Side-chain edits in a helical minibinder against a Vibrio DUF723 domain-containing protein

The site on this Vibrio DUF723 domain-containing protein poses a problem of mixed chemistry. Arginines and lysines lie among aromatic and aliphatic side chains, so a binder must cover nonpolar surface while accommodating the positive charges beside it. The starting design, a minibinder of 63 residues, approaches the site with two helices. All structures and effects described here come from a computational model and, however plausible, have not been verified by measurement.

Target sequence: MTILDSDSVGIKKSVNKINSTKKAAKEYFIQQATVKFNGRYDYQYIDYDNNRTPVIIVCPVHGQFEQTPSGHLRSKTGCARCSFSHRSDENRYTKEYFLVQAKKKFGDKFGYQDVDYKGMKYPVSIHCLIHGKFTATPSNHIRSKFGCLQCARDYTKHYLR

Starting binder sequence: MSEEERERLKKILAEIIEELIEIQEIIQKMQEKASKKDRKKLDKLYDKVFKLHEELLDILLNV

A model of the two together, with the target as the first chain:
Amino acid sequence: MTILDSDSVGIKKSVNKINSTKKAAKEYFIQQATVKFNGRYDYQYIDYDNNRTPVIIVCPVHGQFEQTPSGHLRSKTGCARCSFSHRSDENRYTKEYFLVQAKKKFGDKFGYQDVDYKGMKYPVSIHCLIHGKFTATPSNHIRSKFGCLQCARDYTKHYLR
Amino acid sequence: MSEEERERLKKILAEIIEELIEIQEIIQKMQEKASKKDRKKLDKLYDKVFKLHEELLDILLNV
């Protein structure tokens, strides 16, 4: 009796669990994305249609964004904003980097003792030794010719007389 | 370029730069009072004026 049994015959209902192509594809996508990104992202809001139709994914840092399931799985970090602010960028543009660049460009013309550094694009309080306290982003400060607006005004006064 | 033309250019640039500085100061005052939703627009406007101001300063320094 080569074909015994049985039991397994009628129980192939597990094959029938896949009644909905979209449901199975959604679950597969979530499984793969969760494994790739170590459970980082929230997929509770996806309205899954296919691999090429954008869905809503939630980044724990940057909030909701739209991406195709295939695009998400092919991406390196899973979130474009995270890719831009990748760890290497955060390690490179530190408070110490800002202070070194500012000191190199302006010497002792400015005081940075009140700087609450939150990134190159977030305003900080800087002290001009001549003109007092002012606000600028670290990026704009080190890209400016004179470091503060009043220093720039003093320079241009020479030509306005 | 003649010396007279160069000096005239320097004066024009300085006048424009002074106006841009005044605009930047006005934008900063508006940023202090702005709601969070308006602040984003003001930040973008400040950055545009900042870029123009610094480009004109660079030109003035090299004329």

Throughout, residues numbered up to 63 belong to the binder, and those above 120 to the target. The binder's first helix runs along a helical stretch of the target from Leu149 to Leu160, while its second lies against Asn140, Arg143, the loop from Ser144 to Phe146, Tyr155 and Tyr159. Each design is made from, and compared with, the best one so far, called the working design.

Computationally, the binder carrying Glu18 to Pro and Lys51 to Arg binds comparably to the starting design, which remains the working design. In the first helix, Glu18 forms a salt bridge with the target's Arg153 and rests against Leu160; proline gives up both and lies against Thr156. In the second helix, Arg51 brings a positive charge near Arg143, which the lysine only grazes. Neither change looks helpful chemically, so the contacts do not readily explain the even result.

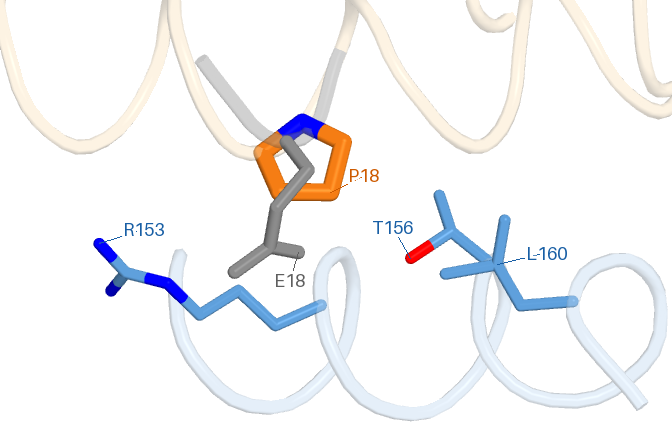
Glu18 to Pro near target Arg153, Thr156 and Leu160, with the old side chain gray, the new one orange and the target's residues blue, as in all close-ups. The close-ups each come from a single predicted structure, whose polar contacts are dashed; some don't hold up in repeat predictions, and the text doesn't count them.

Ala14 to Leu is worth a look, because it impairs predicted binding. The alanine, in the first helix, sits against the target's Tyr159 and Leu160. Leucine keeps these and reaches Thr156, but the binder's Glu15, Ile17 and Leu60 lose their packing on Leu160, Thr156 and Tyr155, respectively. The larger side chain probably props the surfaces apart, and the edit is dropped.

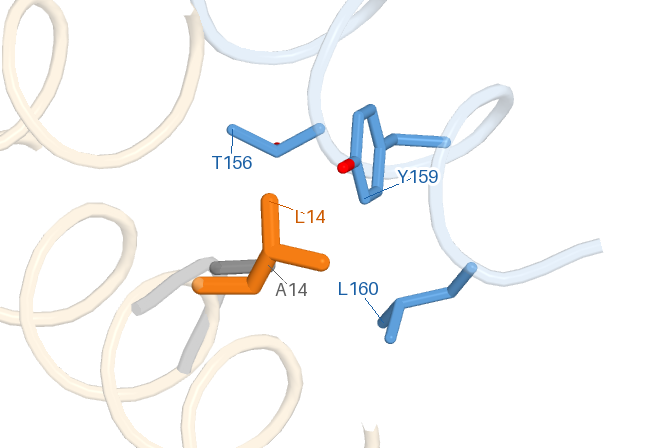
Ala14 to Leu, with target Thr156, Tyr159 and Leu160.

Glu25 to Val with Phe50 to Trp yields a binder predicted to grip the target less firmly than the working design. Glu25, in the first helix, hydrogen-bonds to Gln150 and pairs with Arg153, whereas valine can do neither and only brushes Leu149. In the second helix, tryptophan retains the phenylalanine's contacts with Asn140 and Arg143 but not Ser144. The binder's Gln28 also loses its hydrogen bond to the Thr135 backbone. Either edit could be responsible, and neither is kept.

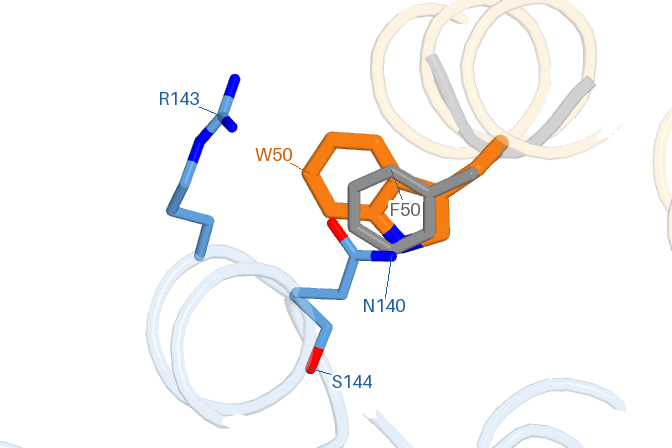
Phe50 to Trp, with target Asn140, Arg143 and Ser144.

Were the binder to take on Glu18 to Asp and Leu60 to Tyr, the expected result would be a loss of binding. The shorter acid still reaches Arg153 and Leu160. Near the end of the second helix, Tyr60 keeps the leucine's contact with Tyr159 but trades Tyr155 for Thr156. Elsewhere, Glu7 gains a hydrogen bond to Tyr159 and Leu61 meets Phe146, while Ala14 leaves Leu160. The bulky ring may shift this end of the interface, though its effect is not isolated. The pair is set aside.

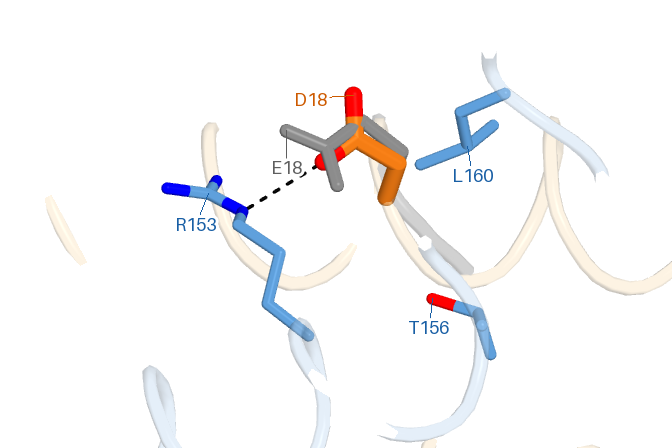
Glu18 to Asp, with target Arg153, Thr156 and Leu160.

In the model, the binder carrying Lys11 to Arg and Leu61 to Met binds more favorably than the working design and replaces it. Position 11, in the first helix, hardly reaches Tyr159 and Leu160 with either residue. Met61 preserves the leucine's packing on Lys145 and Tyr155 and adds Phe146. A flexible, unbranched side chain plausibly fits better among these aromatic rings, although the arginine may share the credit.

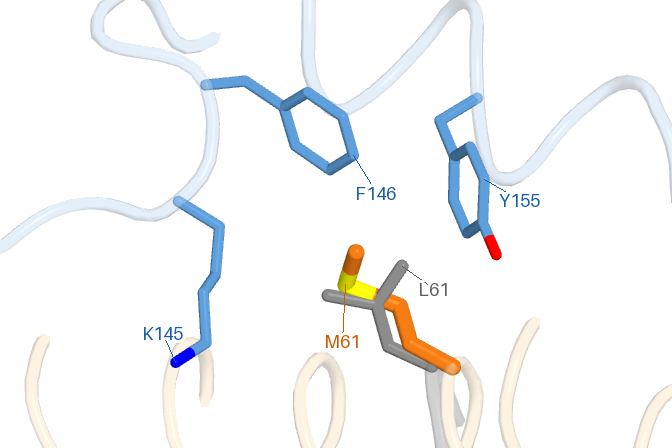
Leu61 to Met, with target Lys145, Phe146 and Tyr155.

The pairing of Glu22 to Asp and Lys51 to Asp merits attention, because it improves predicted binding. Glu22, in the first helix, makes only glancing contact with Arg153, and Lys51 has no persistent partner in the working design. After the edits, Asp22 forms a salt bridge with Arg153 and Asp51 forms one with Arg143. Matching acids to the target's arginines is a likely reason for the gain, though their shares cannot be separated. Both edits enter the working design.

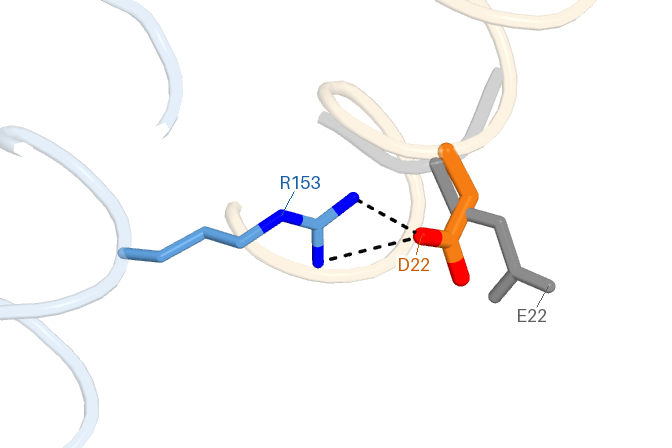
Glu22 to Asp, with target Arg153.

Glu54 to Phe yields a binder whose computed grip is far weaker, and it is discarded. From the second helix, Glu54 rests on Ser144 and hydrogen-bonds to the backbone of Lys145. Phenylalanine merely lies against Lys145, and the binder's Asp47 loses the hydrogen bond it makes to Asn140 in the working design. A large, rigid ring seems to fit poorly beside this loop and may disturb contacts further along the helix.

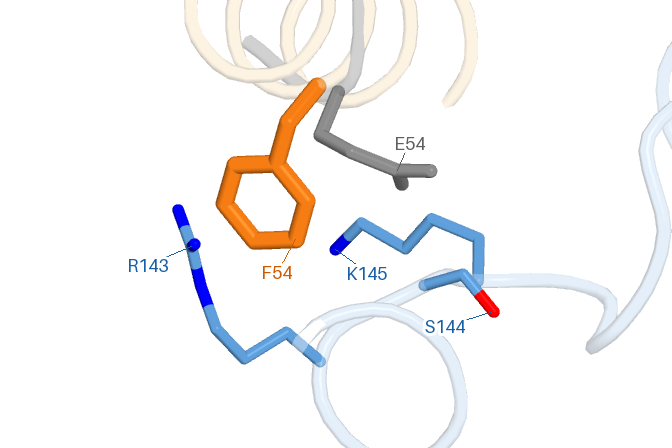
Glu54 to Phe, with target Arg143, Ser144 and Lys145.

Were the binder to take on Asp47 to Asn, predicted binding would be essentially unchanged. The two side chains are similar in size, and both hydrogen-bond from the second helix to the target's Asn140. That interaction apparently needs no negative charge. The working design retains Asp47.

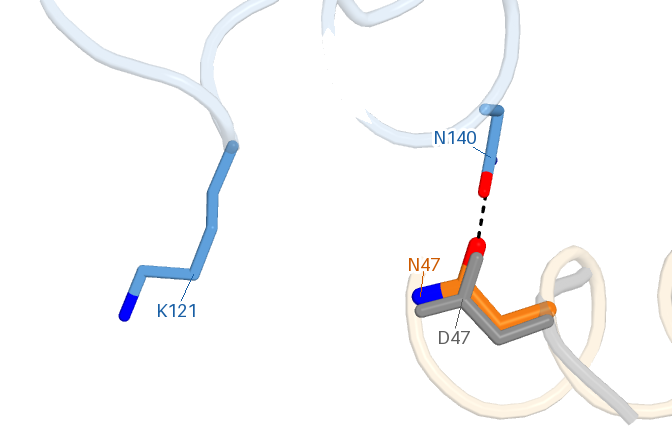
Asp47 to Asn, with target Lys121 and Asn140.

Computationally, the binder carrying Ile21 to Phe and Leu60 to Met binds far less favorably than the working design. Ile21, in the first helix, nestles against Leu149, Ala152 and Arg153. Phenylalanine loses Ala152, while Glu25 is parted from Gln150 and Arg153, and Glu18 loses a hydrogen bond to Thr156. Met60, like the earlier tyrosine, exchanges Tyr155 for Thr156. The losses on either side of position 21 suggest that the ring lifts the helix, but the methionine may contribute. Neither edit is retained.

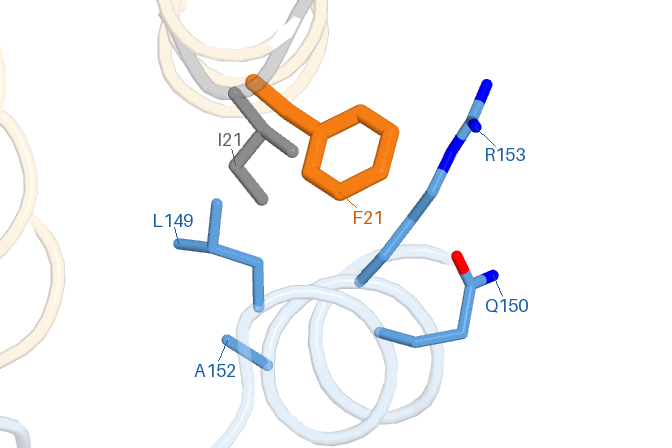
Ile21 to Phe, with target Leu149, Gln150, Ala152 and Arg153.

Leu57 to Phe deserves a look, because it weakens modelled binding. In the second helix, Leu57 lies against Lys145, Phe146 and Tyr155. Phenylalanine keeps all of these and extends to Ala152 and Thr156, and Glu18 gains packing on Thr156. These added contacts do not account for the decline, although crowding is a possibility. Leucine stays.

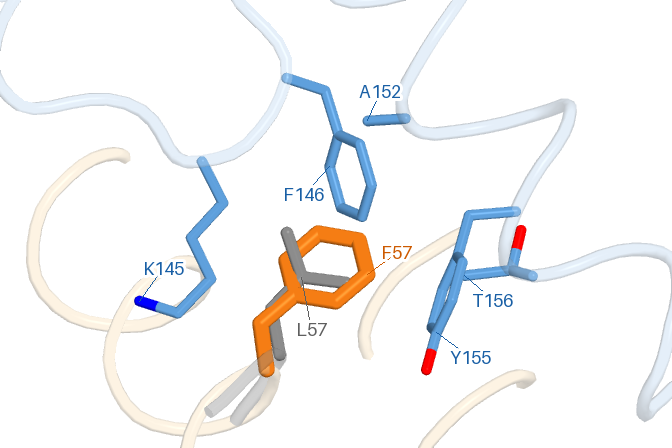
Leu57 to Phe, with target Lys145, Phe146, Ala152, Tyr155 and Thr156.

Glu18 to Met yields a binder predicted to grip the target more firmly, and it becomes the working design. Methionine gives up the glutamate's salt bridge to Arg153, hydrogen bond to Thr156 and contact with Leu160, and instead lies along Arg153, Thr156 and Lys157. The gain comes even though Ala14 loses contact with Thr156 and Leu60 with Tyr155. Arginine and lysine have hydrocarbon stems that a nonpolar chain can cover, and Asp22 and Glu25 still pair with Arg153. Packing thus seems more useful here than charge, consistent with the earlier tolerance of proline.

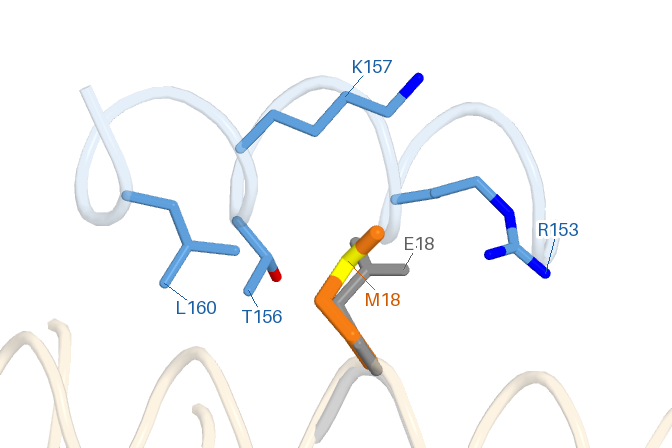
Glu18 to Met, with target Arg153, Thr156, Lys157 and Leu160.

Were the binder to take on Arg11 to Asp and Asp22 to Asn, the model anticipates a loss of binding. Position 11 remains at the fringe of Tyr159 and Leu160, while at position 22 the salt bridge with Arg153 becomes a neutral hydrogen bond. The lost charge pairing is the more visible explanation, but reversing the charge at position 11 could also matter. Arg11 and Asp22 are kept.

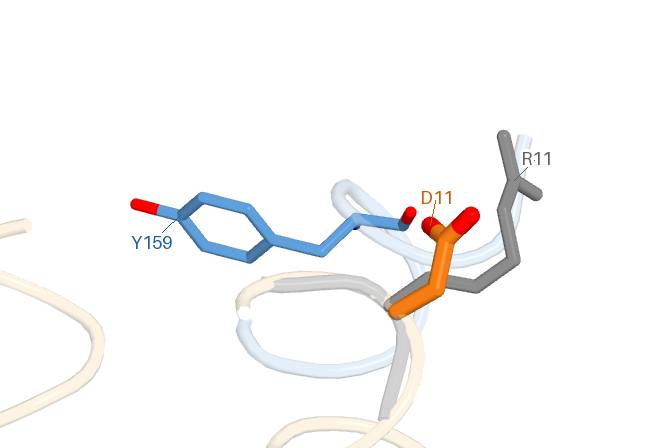
Arg11 to Asp, with target Tyr159 and the old binder laid onto the new pose.

The binder carrying Lys10 to Glu and Ala14 to Ser is computed to bind less favorably than the working design. Both positions in the first helix keep their partners, Tyr159 for residue 10 and Leu160 for residue 14, so the contacts offer no explanation. Serine is more polar than alanine and less inclined to form a helix, which may be a drawback against a leucine, but the charge reversal is not tested separately. Both edits are dropped.

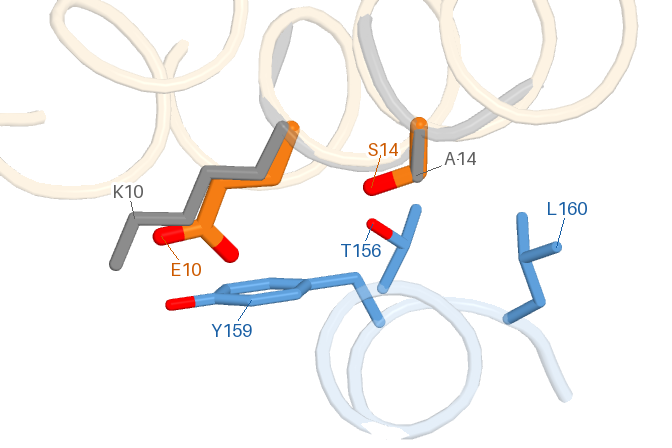
Ala14 to Ser and Lys10 to Glu, with target Thr156, Tyr159 and Leu160 and the old binder laid onto the new pose.

Tyr46 to Leu with Phe50 to Gln is worth examining, because it impairs predicted binding. In the second helix, Tyr46 skims Asn140 and Leu149, and leucine skims only Asn140. Gln50 rests on Asn140 and hydrogen-bonds to its backbone, but abandons the phenylalanine's contacts with Arg143 and Ser144. Gln28 also loses its bond to Thr135, and Asp58 its packing on Lys145. As with tryptophan, the replacement at position 50 covers less of this patch, a possible cause of the loss. The working design stands.

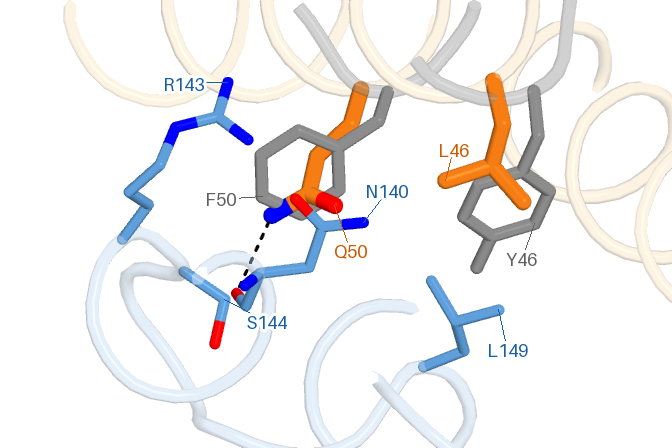
Phe50 to Gln and Tyr46 to Leu, with target Asn140, Arg143, Ser144 and Leu149.

Arg6 to Lys with Gln24 to Met yields a binder expected to grip about as firmly as the working design. Both positions lie in the first helix. Residue 6 has no lasting contact with the target in either form, and Met24 leans on Leu149 as the glutamine does. Making this contact less polar brings no evident benefit, and the edits are not adopted.

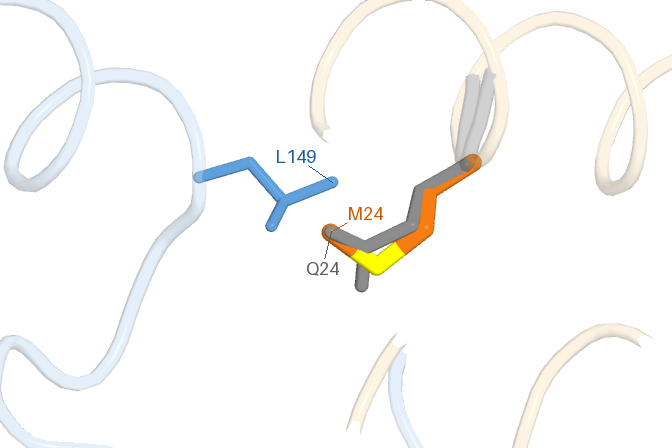
Gln24 to Met, with target Leu149.

Were the binder to take on Ala14 to Phe and Glu25 to Ser, the predicted result would be a large loss of binding. The model cannot place this design on the target with confidence, so its contacts cannot be read. A ring replaces the methyl group facing Leu160, where leucine already seems too large, and serine is probably too short to reach Gln150 and Arg153. Either could contribute, and neither is carried forward.

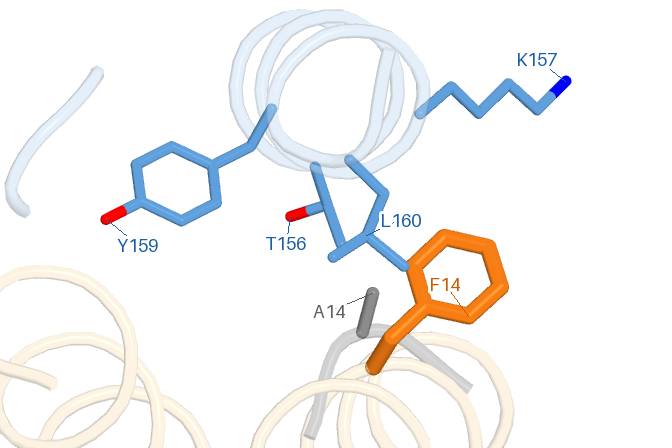
Ala14 to Phe, with target Thr156, Lys157, Tyr159 and Leu160.

Computationally, the binder carrying Glu25 to Gln and Glu54 to Leu binds comparably to the working design, which is retained. Gln25 replaces the salt bridge to Arg153 with a hydrogen bond and loses Gln150. Leu54 gives up the glutamate's packing on Ser144 and bond to the Lys145 backbone, only brushing Arg143 and Lys145. Asp58 also loses packing on Lys145, and Met61 on Phe146. It is unclear why these losses cost so little, but neither glutamate appears indispensable. The earlier decline with Phe54 therefore more likely reflects the ring than the missing hydrogen bond.

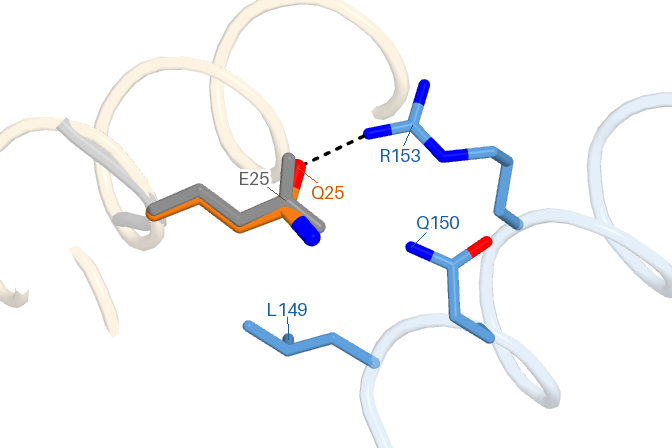
Glu25 to Gln, with target Leu149, Gln150 and Arg153.

The best design overall carries Lys11 to Arg, Glu18 to Met, Glu22 to Asp, Lys51 to Asp and Leu61 to Met. It is predicted to bind far better than the starting design, and its interface is modelled with confidence.

Final binder sequence: MSEEERERLKRILAEIIMELIDIQEIIQKMQEKASKKDRKKLDKLYDKVFDLHEELLDILMNV

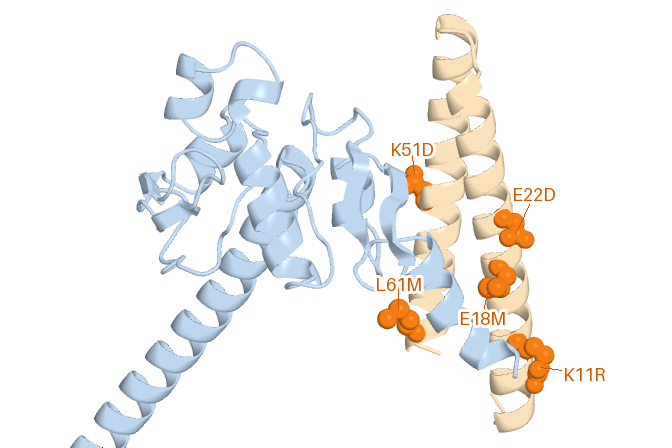
The whole final complex, with the target pale blue, the binder pale orange and the side chains that differ from the start as orange spheres.

For this target, the predictions favor modestly sized nonpolar side chains bordered by acids. On the binder's first helix, that means alanine at 14 against Leu160, isoleucine at 21 against Leu149, Ala152 and Arg153, and methionine at 18 along Arg153, Thr156 and Lys157, the one gain traced to a single edit. On the second helix, it means phenylalanine at 50 over Asn140, Arg143 and Ser144, leucine at 57 and methionine at 61 against Lys145, Phe146 and Tyr155, and leucine at 60 against Tyr159.

Around this core, the predictions favor aspartates at 22 and 51, facing Arg153 and Arg143, and a long polar residue at 25 that can reach Arg153. Asp58 pairs with Lys145 and Gln28 bonds to the Thr135 backbone, though neither is varied. Position 47 accepts an acid or an amide, and position 24 appears tolerant. The main thing to avoid is added bulk: leucine at 14 and phenylalanine at 54 or 57 each lower predicted binding alone. Aromatic rings at 14, 21 or 60, replacements for Phe50 and short side chains at 25 are also suspect, although that evidence comes only from paired edits.